User: A tyrosine sits on a strand at the very start of my target, a plasmid stabilization protein from Verrucomicrobiae. How does a nanobody meet it and the helices nearby?

Target: MTYEFHPAAEQEYADAAHWYEDQVEGLGGRFAAAIGQAVMSILKEPGRFQHLGDGLRVFRLNRWPYKLYYGYDQGGSHIRIVCVMHQKRQPEYWMERLRR

Starting nanobody: QVQLVETGGGLVQTGGSLRLSCKASGRTSLIQNMGWFRQAPGKERDFVAKIILYSDETTYADSVKGRFTISRDNASNMVYLLMNNLKPEDTAVYYCAATESLSNVVYDDEDYDYWGQGTQVTVSS

Co-folded model of the target and the binder:
């Protein structure tokens, strides 16, 4: 099982991690670890988390105000993280990523 | 803001062993993958091995599987490459590399953000 981030999602992750690190030394690293653990959970059971239709799914981080939206075709071998989204935002701004 | 320094290179006979070390310093908290690449004279820089820091999952190029082992020490920010049963074709400059990317398909040098200056490994017959 492999995975990748959409370029925009990778930038969202990087921006958040750097912002947290700028607030408190070490906090960005803890955020990055939490995202990595979320990805590992997705890779272990990619069909377990809430399905939103057309292979799109969402993983909600427990202790961070972020969601990971990802694409997974059932029975597939690859995961595409399409958004690292702060929980107070709405998804419309990244929906175009699903066409690419 | 991340510096990588390799040590442990040198001259070794065919069948011998070397252990390369890479010390990471600076703003290392965001690094997610570390690995080793090598470049033989006149050739492109090729993937050798990587380790995913949040899971300790390792991956090796086919040409080194069973002979090379990548490992790390969290406390010291060190990554190691133990190279056993060395062959003349292993002769190259070995580079330590690191990236903040969470992707596990980071096999090309363009996937890595930070690089060491390299250490020469020469395997004589």
């Amino acid at each position: 099982m492999t995975y990748e981030f959409h370029p925009a999602a990778e930038q969202e992750y990087a921006d958040a991690a750097h912002w947290y690190e700028d607030q408190v030394e070490g906090l960005g690293g803890r955020f990055a670890a939490a995202i990595g653990q979320a990805v590992m959970s997705i890779l272990k059971e990619p069909g377990r988390f809430q399905h939103l239709g057309d292979g799109l799914r969402v993983f909600r981080l427990n202790r961070w105000p972020y969601k990971l939206y990802y694409g997974y075709d059932q029975g597939g071998s690859h995961i595409r993280i399409v958004c690292v989204m702060h929980q107070k935002r709405q998804p419309e701004y990244w929906m175009e990523r699903l066409r690419r | 803001q991340v510096q990588l320094v390799e040590t442990g290179g040198g001259l070794v006979q065919t069948g011998g062993s070397l252990r390369l070390s890479c010390k990471a310093s600076g703003r290392t908290s965001l690094i997610q993958n570390m690995g080793w690449f090598r470049q033989a004279p006149g050739k492109e820089r090729d993937f050798v091995a990587k380790i995913i820091l949040y899971s300790d999952e390792t991956t090796y190029a086919d040409s080194v599987k069973g002979r090379f082992t990548i490992s790390r020490d969290n406390a010291s920010n060190m990554v190691y490459l133990l190279m056993n049963n060395l062959k003349p074709e292993d002769t190259a400059v070995y580079y330590c590399a690191a990236t903040e990317s969470l992707s596990n398909v980071v096999y090309d040098d363009e996937d890595y953000d930070y690089w060491g200056q390299g250490t020469q490994v020469t395997v004589s017959s």

Reply: The binder's CDR2 and CDR3 both reach that tyrosine, target Tyr3, while CDR1 lies by target His18 and Glu21. Numbering runs sequentially along each chain, without an antibody scheme. All structures and binding effects here are computed, not measured.

User: What does L30Y do in the binder's CDR1, where Leu30 rests against target Ala17, His18 and Gly28?

Reply: Predicted binding is weaker, so Leu30 stays. The variant has no reliable pose to inspect, but a rigid ring may fit this spot less well than leucine.

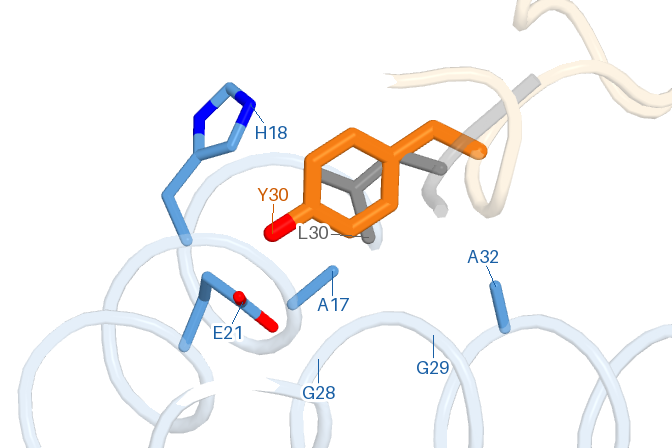
L30Y near target Ala17, His18 and Gly28, with the old side chain gray, the new one orange and target residues blue. These views use one predicted model apiece and draw its polar contacts as dashes; the text follows the consensus of the predictions, so the two can differ.

User: And E100H in CDR3? Glu100 hydrogen-bonds to target His18.

Reply: That swap is expected to hurt and is dropped. Its pose is also uncertain, though a carboxylate is plausibly a better partner for His18 than another histidine.

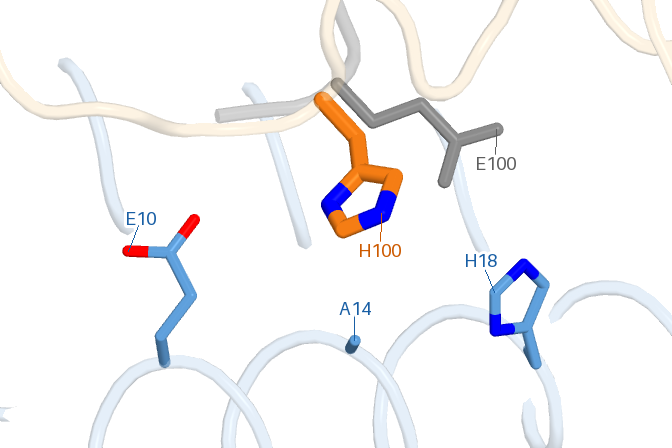
E100H near target Glu10, Ala14 and His18.

User: Val105 in CDR3 touches target Thr2. What about V105L?

Reply: Predicted binding is essentially unchanged, so valine remains. Leucine touches the same threonine, and its extra carbon apparently adds little.

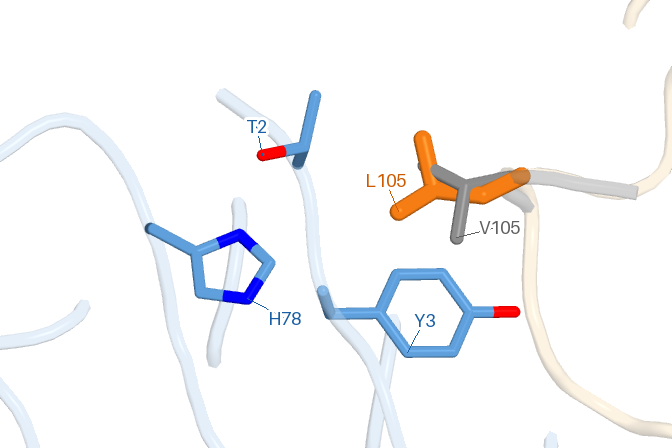
V105L near target Thr2 and Tyr3.

User: Leu102 in CDR3 nestles against target Phe5, Tyr13 and Ile35, and its backbone hydrogen-bonds to target Tyr3. How does L102T fare?

Reply: It is predicted to impair binding and is set aside. No dependable pose emerges, but short, polar threonine would probably leave that hydrophobic pocket underfilled.

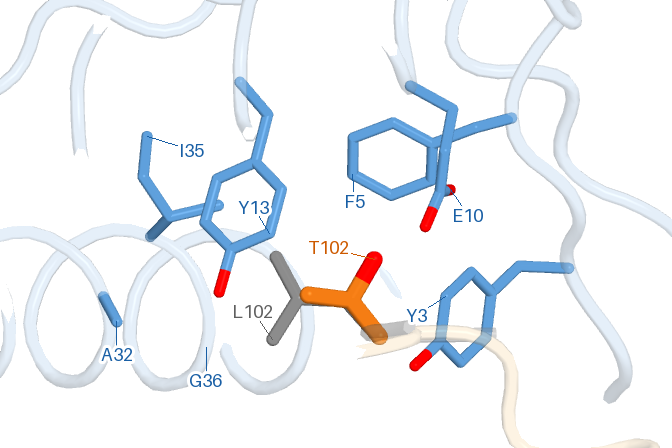
L102T near target Phe5, Tyr13 and Ile35.

User: In CDR2, Tyr54 hydrogen-bonds to target Tyr3 and lies against target Gly36 and Met40. What happens with Y54F?

Reply: Predicted binding is stronger, and this becomes the working design. The ring loses its hydrogen bond but adds target Val39, suggesting that this greasy helix face prefers a ring without a hydroxyl. Binder Gln32 also gains a hydrogen bond to the backbone of target Ala32, and the Leu102 backbone gains one to target Glu10.

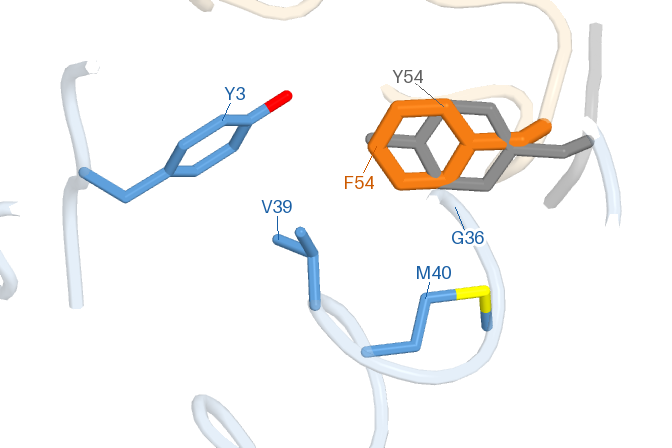
Y54F near target Tyr3, Gly36, Val39 and Met40.

User: How about S101K+L102M? Ser101 starts out hydrogen-bonded to target Glu10, and Leu102 occupies the hydrophobic pocket.

Reply: The pair is expected to help, and both swaps join the working design. Lys101 leans against Glu10, while Met102 keeps leucine's contacts and also reaches target Ala32. The backbone of binder Ser103 now bonds to Glu10, although binder Gln32 loses its bond. A positive charge near glutamate and a flexible pocket filler both make sense, but neither can be credited alone.

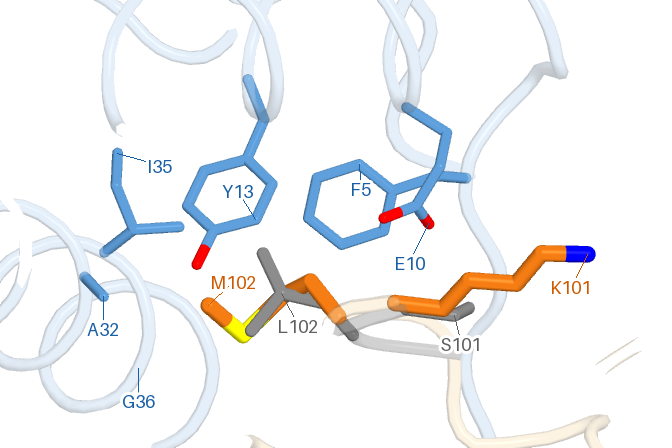
S101K+L102M near target Phe5, Glu10, Tyr13, Ala32 and Ile35.

User: What of K101G+V105I, with Lys101 against target Glu10 and Val105 now against target Glu4?

Reply: Together they are predicted to impair binding, and the working design stands. Gly101 only grazes Glu10, Ile105 just brushes target Tyr3 and Glu4, and binder Met102 loses target Ala32. Removing the lysine side chain may be the cost, though the pair cannot settle that.

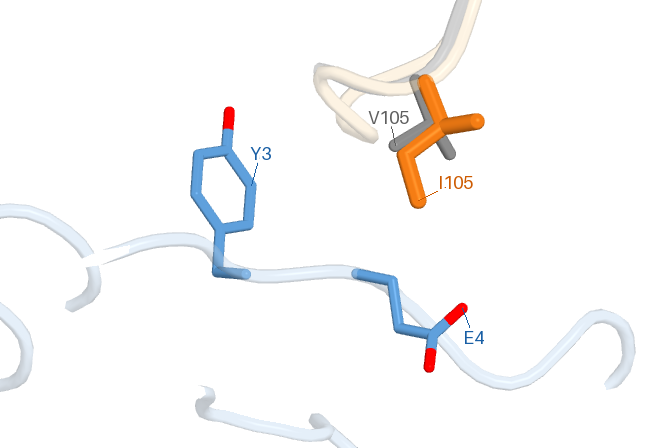
V105I, from K101G+V105I, near target Tyr3 and Glu4.

User: Ser29 in CDR1 hydrogen-bonds to target Glu21, and Lys101 still meets target Glu10. What does S29R+K101G give?

Reply: Predicted binding is much weaker, so neither is kept. Arg29 forms salt bridges with target Glu21 and Glu25 and touches target Gly26. However, Gly101 scarcely reaches Glu10, binder Ser103 loses its bond there, and Met102 again loses target Ala32. A loosened CDR3 may outweigh the new charge pairs.

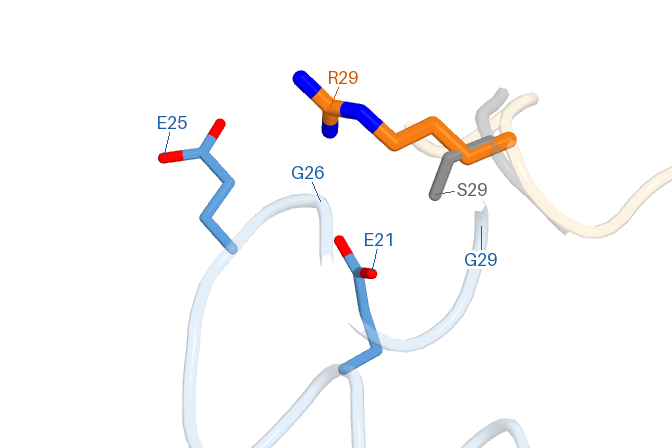
S29R, from S29R+K101G, near target Glu21, Glu25 and Gly26.

User: What if L30G removes the side chain lying against target Ala17, His18 and Gly28?

Reply: This is expected to hurt badly, and leucine stays. Gly30 makes no lasting contact. Binder Arg27, Glu100 and Lys101 lose their respective contacts with target Asp22, His18 and Glu10, even as binder Met102 and Ser103 gain bonds to the target strand's backbone. Leu30 seems to brace the wider interface.

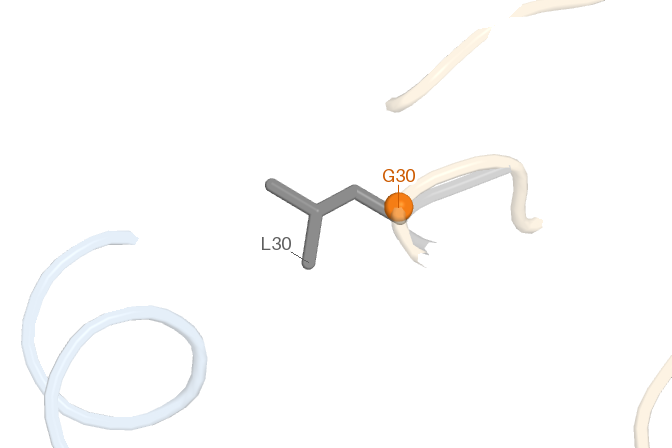
L30G, with the old binder laid onto the new pose and no target residue close enough to draw.

User: And S29R+V105I, replacing the serine bonded to target Glu21 and the valine against target Glu4?

Reply: Predicted binding weakens, and the variant is dropped. Arg29 pairs with Glu21 but not target Glu25, and Ile105 touches target Thr2 and Glu4. Binder Ser103 and Asn104 gain bonds to the target's backbone, but Met102 loses its backbone bonds to target Tyr3 and Glu10, perhaps reflecting a poorer seating of CDR3.

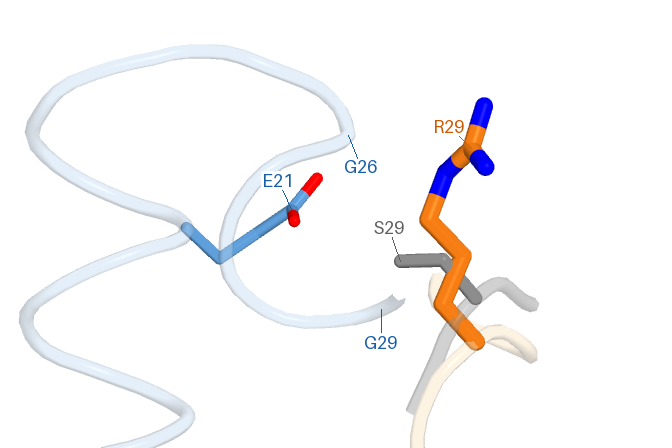
S29R, from S29R+V105I, near target Glu21 and Gly26.

User: What about S29R+V105I+D108R? Ser29 and Val105 have those same partners, and Asp108 in CDR3 has no stable target contact.

Reply: This combination is predicted to improve binding, and all three enter the working design. Arg29 bridges target Glu21 and Glu25 and touches target Gly26, while Ile105 only skims the strand. D108R alone separates this from the previous variant, yet Arg108 makes no stable contact either. It may act through loop shape or long-range attraction to the acidic site.

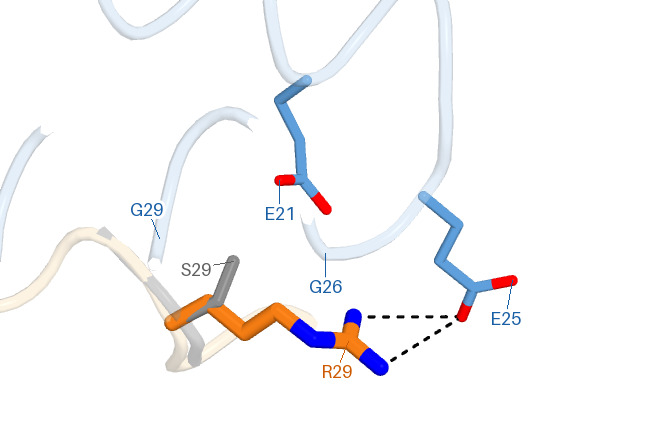
S29R, from S29R+V105I+D108R, near target Glu21, Glu25 and Gly26.

User: Leu30 still meets target Ala17, His18 and Gly28, and Asn104 in CDR3 rests on target Tyr3. How does L30W+N104D do?

Reply: Predicted binding is far weaker, so both are discarded. Trp30 adds target Ala32 and Asp104 bonds to the Tyr3 backbone, but binder Arg29 loses target Glu25 and Gly26. The bulky ring may displace CDR1, or the added negative charge may suit this site poorly.

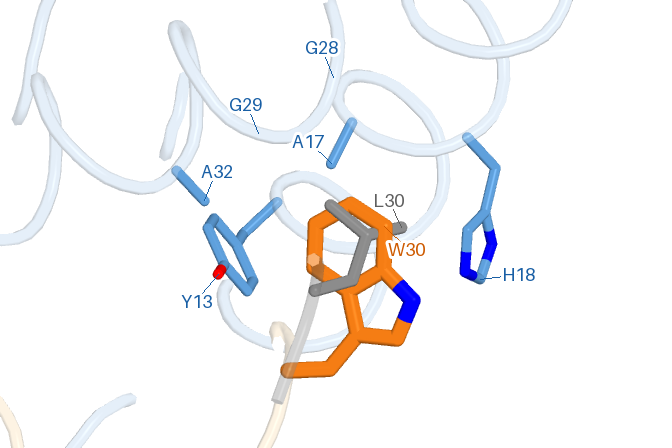
L30W, from L30W+N104D, near target Ala17, His18, Gly28 and Ala32.

User: Consider R27Y+S103L+N104Y. Arg27 now only brushes target Glu21, Ser103 touches target Phe5 and bonds through its backbone to target Glu10, and Asn104 meets target Tyr3.

Reply: These swaps are expected to hurt considerably, and none is kept. Tyr27 lies against Glu21 and Tyr104 against target Thr2 and Tyr3, while Leu103 keeps Phe5 but loses the Glu10 bond. Bulk along the strand may be unwelcome, though no single swap can be blamed.

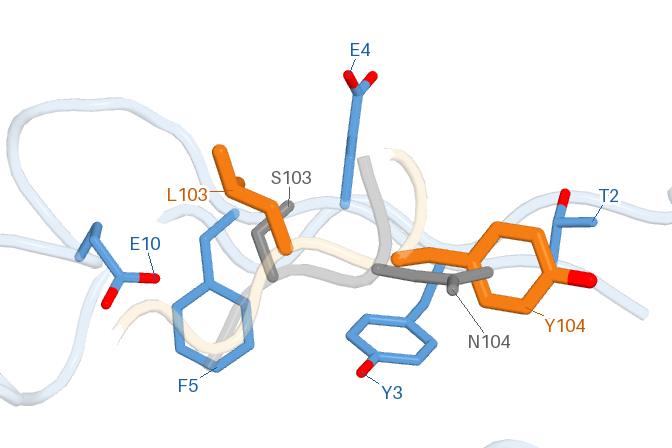
S103L and N104Y, from R27Y+S103L+N104Y, near target Thr2, Tyr3, Phe5 and Glu10.

User: And F54I+E100S+M102V? Phe54 covers target Tyr3, Gly36, Val39 and Met40, Glu100 bonds to target His18, and Met102 fills the pocket.

Reply: They are predicted to impair binding severely, leaving the working design as it is. Ile54 gives up Tyr3 and Val39, Ser100 loses His18, and Val102 no longer reaches target Ala32 or Ile35. Binder Arg29 also loses target Glu25. Each new side chain is smaller, so lost reach is a likely shared cause.

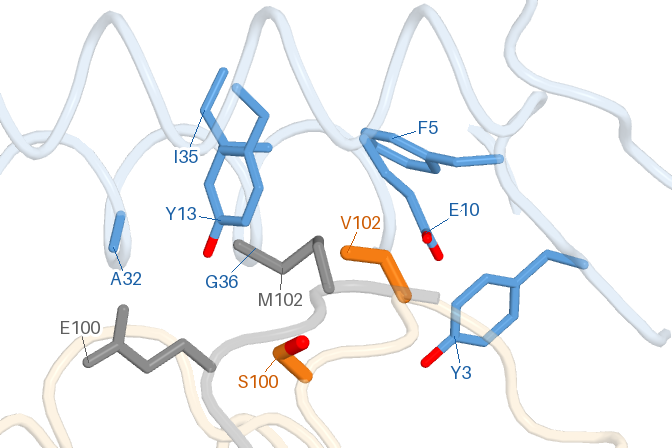
E100S and M102V, from F54I+E100S+M102V, near target Phe5, Glu10, Tyr13 and Ile35.

User: F54Y+K101S+M102L restores the starting residues at the target's Met40 patch, Glu10 and the pocket. What follows?

Reply: Predicted binding falls sharply, so the reversions are rejected. Tyr54 regains its bond to target Tyr3 but loses target Val39, Ser101 hardly meets Glu10, and Leu102 loses target Ala32. Binder Ser103 lets go of target Phe5 and Glu10. The earlier swaps probably still matter as a group.

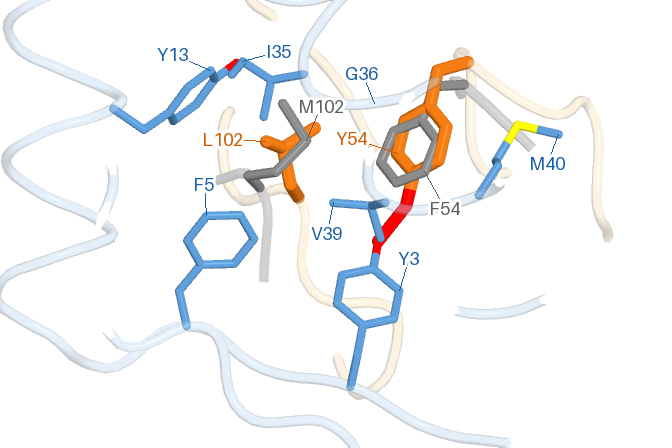
F54Y and M102L, from F54Y+K101S+M102L, near target Tyr3, Phe5, Ile35, Val39 and Met40.

User: What does K101G do alone, given that Lys101 lies against target Glu10?

Reply: It is expected to hurt a great deal, and lysine stays. Gly101 makes only a glancing contact with Glu10, and binder Ser103 trades contact against target Phe5 for a bond to its backbone. This isolates position 101, where glycine probably sacrifices contact, charge attraction and loop stiffness.

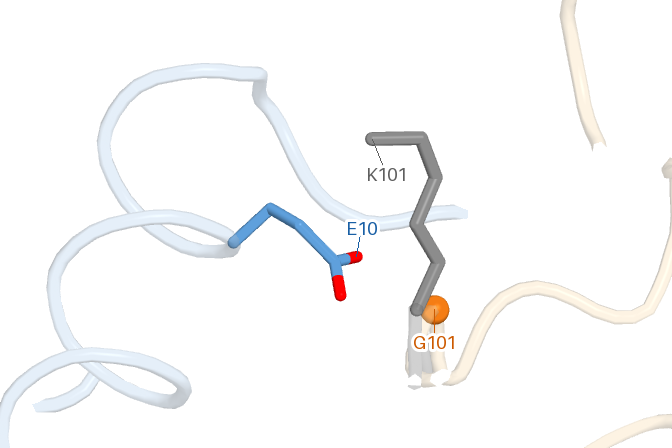
K101G near target Glu10.

User: Asn33 in CDR1 has no lasting contact with the target. What about N33Q?

Reply: Predicted binding is stronger, and the swap joins the working design. Gln33 stays clear of the target too, but binder Ser103 gains contact with target Glu4 and a bond to the backbone of target Phe5. Any effect is presumably indirect, since the residue's own contacts do not explain it.

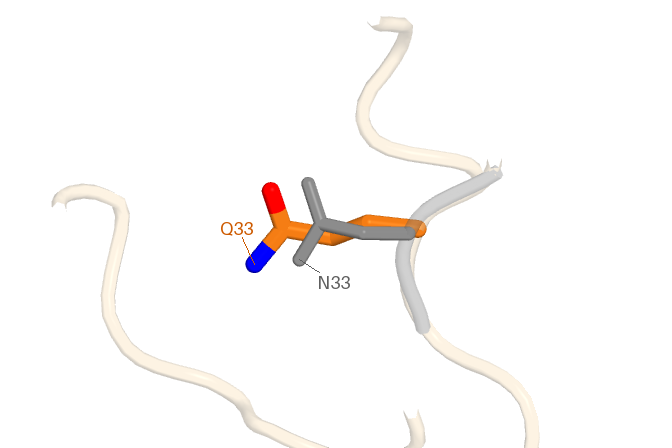
N33Q, with no target residue close enough to draw.

User: Which design is best overall?

Reply: That last one, carrying S29R+N33Q+Y54F+S101K+L102M+V105I+D108R. Its predicted binding is far stronger than the starting nanobody's, and its interface is modelled with confidence.

Final nanobody: QVQLVETGGGLVQTGGSLRLSCKASGRTRLIQQMGWFRQAPGKERDFVAKIILFSDETTYADSVKGRFTISRDNASNMVYLLMNNLKPEDTAVYYCAATEKMSNIVYRDEDYDYWGQGTQVTVSS

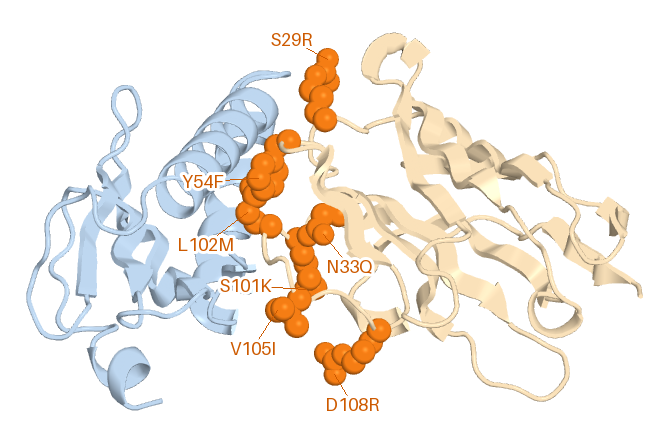
The whole final complex, with the target pale blue, the binder pale orange and side chains that differ from the start as orange spheres.

User: So what does this target want from a binder?

Reply: The predictions favor a long hydrophobic residue, such as methionine, at binder position 102 for target Phe5, Tyr13 and Ile35, and phenylalanine at 54 for target Gly36, Val39 and Met40. They favor leucine at 30 against target Ala17, His18 and Gly28, glutamate at 100 for His18, and lysine at 101 beside target Glu10.

Small polar residues at binder positions 103 and 104 appear to suit the target's strand, while 105 tolerates some aliphatic variation. Arginine at 29 can pair with target Glu21 and Glu25, but is favored only in the variant that adds Arg108. That binder residue and Gln33 are expected to help without steady target contact.

The predictions argue against glycine at 30 or 101, aromatic rings at 30, histidine at 100 and short side chains at 102. They also warn against counting on new contacts when existing ones are lost elsewhere.